# Varying a minibinder against PurS

The target is PurS, a subunit of phosphoribosylformylglycinamidine synthase from Clostridia, and the binder is an 80-residue miniprotein. All structures and binding effects here are computed rather than measured, so they may be mistaken.

Target sequence: MFLARVFTFPRTGVLDPQGSAIKATVSNIGFKDIQDIQTGKYYEVRINACDVAKAKEIMKELCEKVLVNPVVEDYKFEIMEV

Starting design: YNEPLKVYNLFRVTPRQKKGADLGKYIRAVLAALMAQLMKESGKSELDVLDLFIPVEKIPDEKKDPNKEVFIVNIFIRLN

In silico complex, binder last:
């Protein structure tokens, strides 16, 4: 049994309207010392696989086909045996 | 119960790296603003928050100087 932790964020140069809105709101209430806010998703995925190499292959396919739009998002994942 | 998939909203905040910055004030202000924005966009309330944690980390400043470190505040919010 493996636990995969997946982190997704907009690629460099892609607009992040939600992050911009939050930064603006924070600035409007007086906190202007925020350099950047990025919005994304975090997934915890439990995987039945025979080994970590198989778990990594499953997660790469899942990220690239289901969880992540590779045109506008970057992702990374970490896998641990549980 | 053992859920096969959990999904969180992730907000990665980079405070301006200057002397005397009050990280606690940044965290509280950002959390208040992002909660307001999330509730507005999702139609949900604070009662719908299932999980919330805010790890602070130091990472290399790879965009400017990889030998320098910057503080990054990660805010993980799981909504019902």
């Amino acid at each position: 049994m493996f636990l995969a932790r997946v982190f997704t964020f907009p690629r460099t140069g892609v607009l992040d309207p939600q992050g911009s809105a939050i930064k603006a709101t924070v600035s409007n209430i007086g906190f202007k010392d925020i350099q950047d806010i990025q919005t994304g998703k975090y997934y915890e995925v439990r995987i039945n696989a025979c080994d970590v190499a198989k778990a990594k292959e499953i997660m790469k396919e899942l990220c690239e086909k289901v969880l992540v739009n590779p045109v506008v998002e970057d992702y990374k994942f970490e896998i641990m045996e549980v | 119960y053992n859920e096969p998939l959990k999904v969180y909203n992730l907000f990665r905040v980079t405070p301006r790296q200057k002397k005397g910055a009050d990280l606690g004030k940044y965290i509280r202000a950002v959390l208040a603003a992002l909660m307001a924005q999330l509730m507005k966009e999702s139609g949900k309330s604070e009662l719908d928050v299932l999980d919330l944690f805010i790890p602070v980390e130091k990472i290399p400043d790879e965009k400017k100087d990889p030998n320098k470190e910057v503080f990054i505040v990660n805010i993980f919010i799981r909504l019902n």

The binder lays its first strand alongside the target's stretch from D33 to R46, pairing with it through backbone hydrogen bonds. Side chains reinforce the seam: binder Y8 rests against target Y42, L10 against target F9, K41 and Y42, and F11 against target I22 and T39. The binder's first helix covers a neighbouring, mostly nonpolar surface that includes target I22, V26, F31 and I34.

Each design below is made from and compared with the best one so far, called the parent. Changes always refer to binder residues.

## L34P

What L34P produces is essentially unaltered predicted binding. This position in the first helix touches target I22 as either leucine or proline, though binder K18 loses its packing against target D33, and K25 against target F31. Proline usually strains a helix, so its apparent tolerance here deserves caution. The parent keeps leucine.

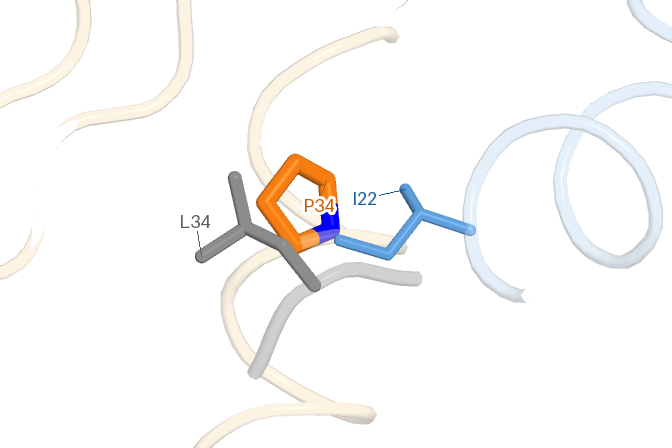
L34P beside target I22, with the old side chain in gray, the new one in orange and target residues in blue. Throughout, dashed lines are the polar contacts of just the one model drawn; the text follows the consensus of the predictions, so the two can differ.

## L5I

The L5I variant has modelled binding on par with the parent's. Near the start of the first strand, isoleucine retains leucine's contact with target Y43 and also reaches target V45. Next door, binder P4 loses its backbone hydrogen bond to target R46, which may offset the gain. The change is not kept.

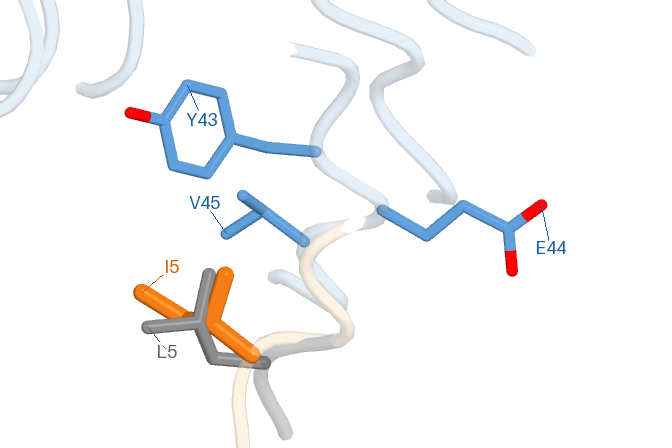
L5I with target Y43, E44 and V45.

## V7E

In silico, V7E should leave affinity about where it is. Valine on the first strand lies against target Y43, and glutamate preserves that contact while adding a salt bridge to target K41. Charges give up favorable interactions with water when they pair, which may be why the bridge brings no clear benefit. Valine stays.

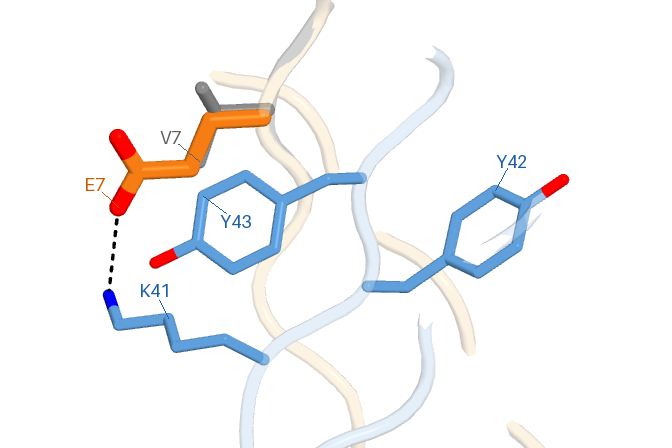
V7E with target K41, Y42 and Y43.

## N9H and P55E

Predicted affinity improves after N9H and P55E. On the first strand, asparagine's hydrogen bond to target K41 gives way to a histidine that only grazes target G40 and K41. On the second strand, a proline with no lasting target contact becomes a glutamate that forms a salt bridge with target R5.

Binder F53 also settles against target Y42, and binder R16 hydrogen bonds to the backbone of target K32, though binder R12 comes near the similarly charged target K76. The new salt bridge is a plausible contributor, but neither change is tested alone. Both pass into the new parent.

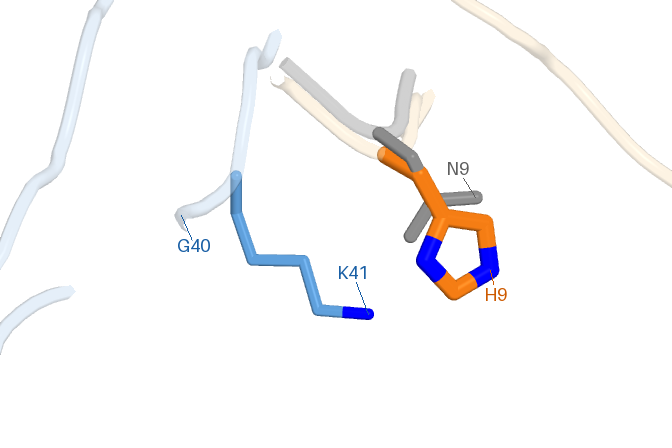
N9H with target G40 and K41.

## T14K

No real effect on affinity is expected from T14K. Either residue in this first-strand position makes backbone hydrogen bonds to target Q35 and D36, and lysine extends the packing from Q35 to D36. The position seems to work mainly through its backbone, and the parent keeps threonine.

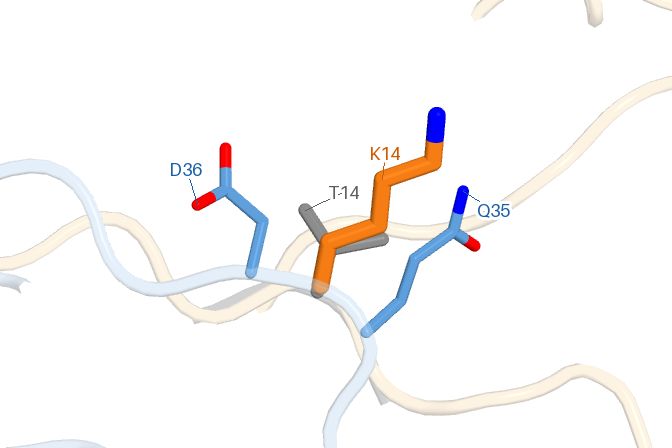
T14K with target Q35 and D36.

## F53Y

The F53Y change is predicted to leave affinity intact. Phenylalanine on the second strand leans against target Y42, whereas tyrosine, with its added hydroxyl, hydrogen bonds to target Y42 and E44. Trading nonpolar packing for polar contacts appears to be an even exchange, so F53 remains.

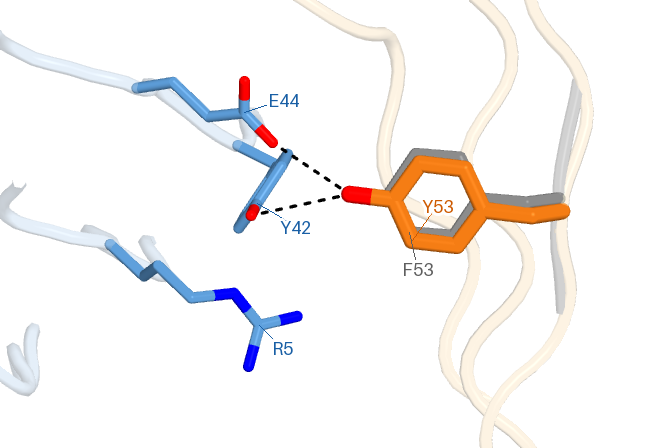
F53Y with target R5, Y42 and E44.

## N2D

What N2D yields in the model is much the same binding. In the binder's opening loop, asparagine already touches target R46, and aspartate adds a salt bridge to it. A charge pair so near the end of the chain may be too mobile to matter much. The parent is unchanged.

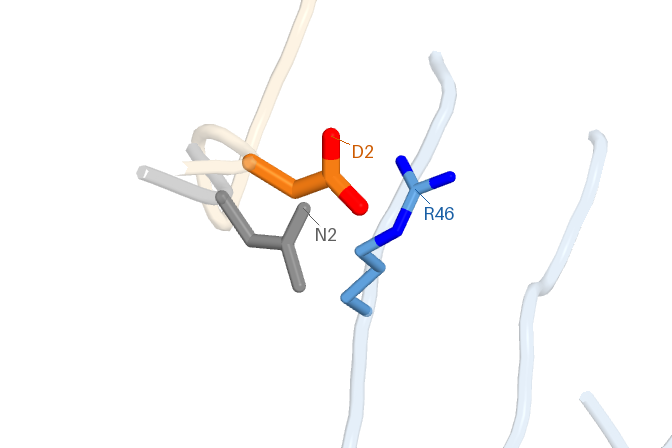
N2D with target R46.

## L34Q

For the L34Q variant, computed binding is weaker than the parent's. Leucine only brushes target I22 in this parent, and glutamine makes fuller contact with it. Elsewhere, binder R16 loses its hydrogen bond to the backbone of target K32 and its contact with target Q35.

Since nonpolar proline is tolerated at this helix position in the starting design, the likely trouble is placing a polar amide against a hydrophobic side chain. The change is dropped.

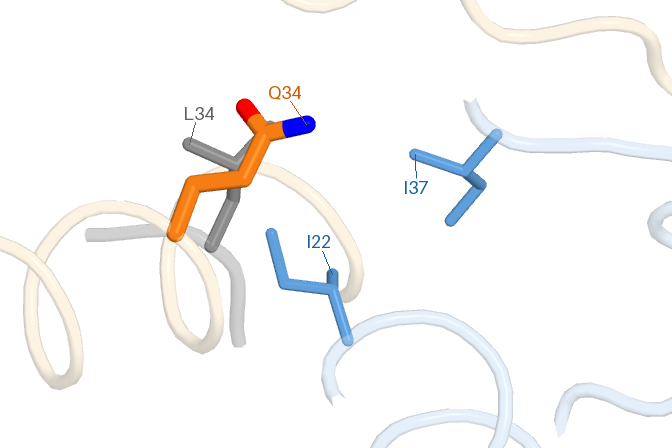
L34Q with target I22 and I37.

## Y8I

In silico, Y8I should lower affinity. Isoleucine keeps both the backbone hydrogen bond and the packing that tyrosine has with target Y42, but the segment leading into this first-strand position loosens. Binder P4 and K6 lose their backbone bonds to target R46 and E44, and binder L5 leaves target Y43. The aromatic ring may help seat this end of the strand. Tyrosine stays.

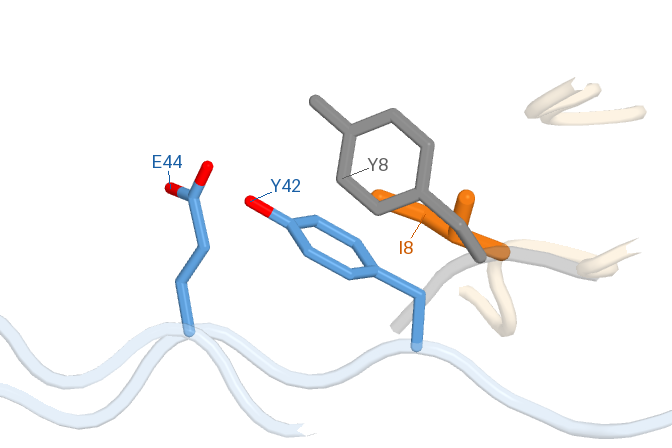
Y8I with target Y42 and E44.

## P15V

Predicted affinity is greatly improved after P15V. Proline, toward the far end of the first strand, makes only glancing contact with target D33, I34 and Q35. Valine sits against target D33, and binder Q17 joins it there. In the helix, Y26 gains contact with target I34, and V30 with target I37, although binder V13 loses target I34 and binder R16 loses its bond to target K32.

Valine is well suited to strands, while proline restricts the backbone and lacks an amide hydrogen. A better-shaped strand could explain so large a gain. This design becomes the parent.

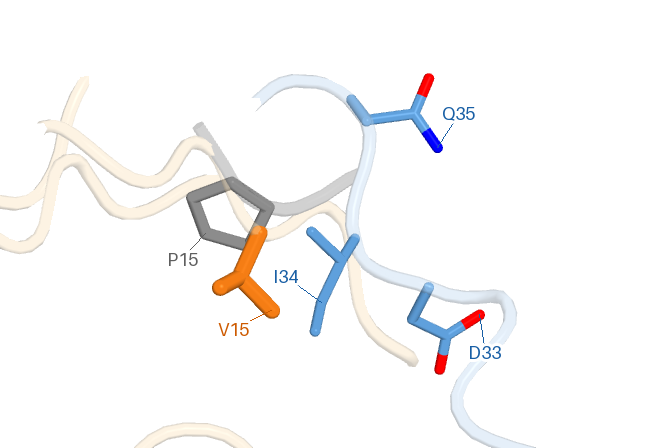
P15V with target D33, I34 and Q35.

## P4D and K6W

The expected effect of P4D and K6W on affinity is negligible. In the opening loop, a proline that skims target E44 and R46 becomes an aspartate that lies against R46 and hydrogen bonds to it through the backbone. On the first strand, tryptophan keeps lysine's backbone bond to target E44 and removes a positive charge near target R46. These contacts look favorable and don't explain the flat result. Neither change is kept.

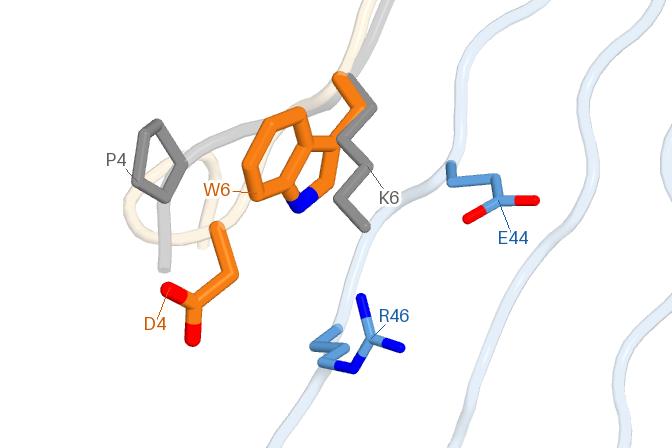
P4D and K6W with target E44 and R46.

## Y26T

The Y26T change boosts predicted affinity. Tyrosine in the first helix touches target F31, D33 and I34 and hydrogen bonds to D33. Threonine retains only the contact with I34, and binder V30 loses touch with target I37.

The contacts alone don't account for the improvement. One possibility is that a smaller side chain lets the helix sit more comfortably against the target. Threonine is carried forward in the new parent.

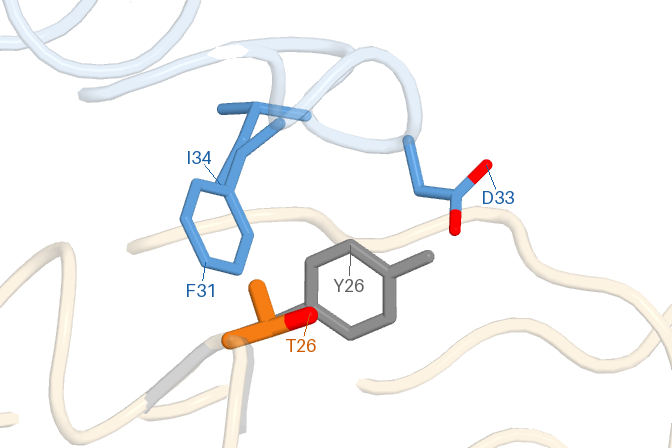
Y26T with target F31, D33 and I34.

## V13Y

What V13Y produces is weaker modelled binding. Valine on the first strand touches target I37, and tyrosine reaches target I34 as well, while binder V30 regains target I37. Further along the strand, however, R16 and Q17 lose their packing against target Q35 and D33, respectively. The bulky ring may fit only at its neighbours' expense. The parent keeps valine.

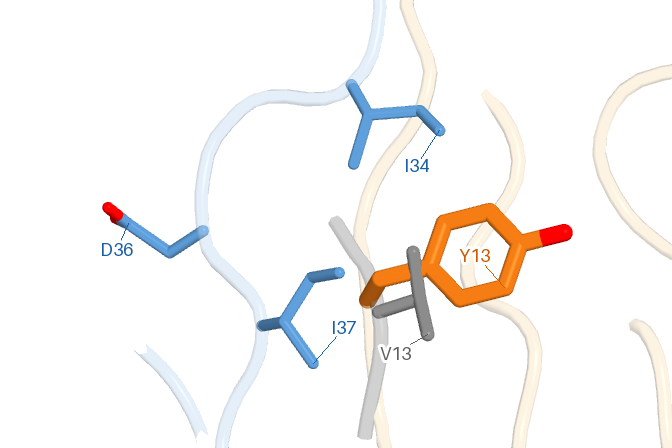
V13Y with target I34, D36 and I37.

## Y8A

The Y8A variant is predicted to bind more weakly than the parent. Alanine still touches target Y42 and keeps the backbone hydrogen bond to it, but binder P4 loses its backbone bond to target R46, as it does with Y8I. With both a branched and a small replacement faring worse, tyrosine's broad ring is probably useful here. It stays.

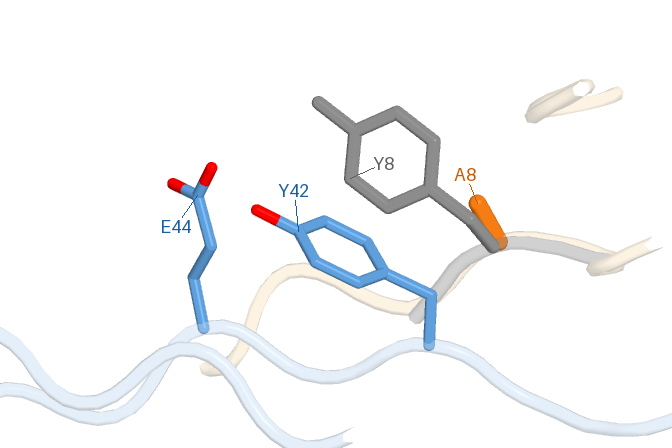
Y8A with target Y42 and E44.

## L10V and A29M

In silico, L10V with A29M should lower affinity sharply. In the middle of the first strand, the shorter valine keeps most of leucine's contacts but no longer reaches target F7. In the helix, methionine keeps alanine's contact with target F31 and adds target I29. Binder T26 loses target I34, and binder P4 loses its backbone bond to target R46.

A gap beside the strand, crowding under the helix, or both could be responsible, and this design cannot separate them. Both changes are discarded.

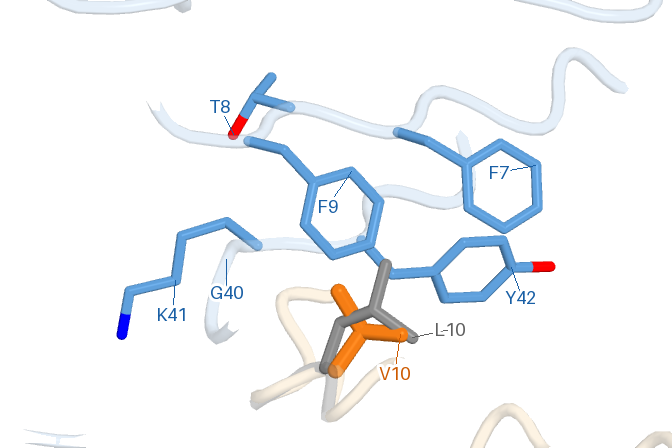
L10V with target F7, F9 and Y42 and their neighbours.

## P4A

Computed affinity is about the same after P4A. Alanine makes the same backbone hydrogen bond to target R46 as proline, suggesting that this loop position asks little of its side chain. The parent stands.

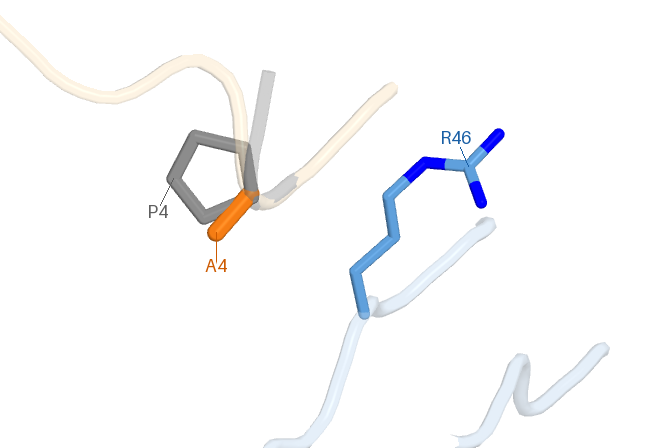
P4A with target R46.

## The best design

The best design of the series carries N9H, P15V, Y26T and P55E. It is predicted to bind far better than the starting design, and its interface is modelled with confidence.

Final sequence: YNEPLKVYHLFRVTVRQKKGADLGKTIRAVLAALMAQLMKESGKSELDVLDLFIEVEKIPDEKKDPNKEVFIVNIFIRLN

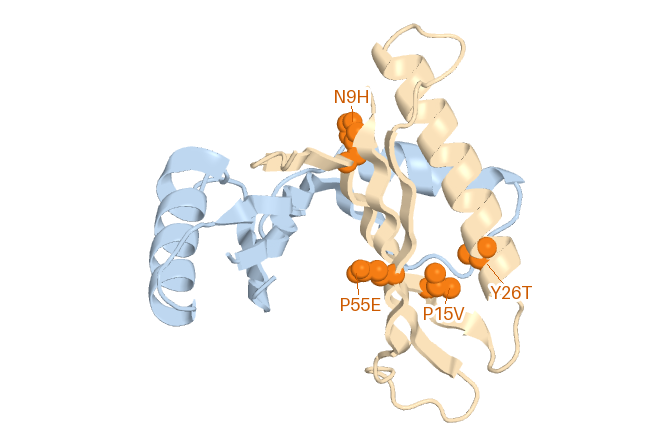
The whole final complex, with the target in pale blue, the binder in pale orange and the side chains that differ from the start as orange spheres.

## What PurS wants from a binder

The predictions favor a well-formed strand that pairs backbone to backbone with the target from D33 to R46. Along that binder strand, they prefer tyrosine at position 8 against target Y42, compact valine at 13 against target I37, and valine over proline at 15. The best design also keeps large hydrophobic residues in the middle, with L10 reaching target F7 and F9, and F11 meeting target I22.

On the binder's helix, the predictions favor threonine over tyrosine at 26, beside target I34, and a nonpolar residue at 34, facing target I22. Glutamate at binder position 55, paired with target R5, is favored in combination with histidine at 9.

The changes to avoid in the binder are removing the ring at 8, adding one at 13, placing glutamine at 34, and combining valine at 10 with methionine at 29. Extra salt bridges or hydrogen bonds from positions 2, 7 and 53 make little predicted difference, so a side chain's fit to the strand or helix appears to be a better guide than added contacts alone.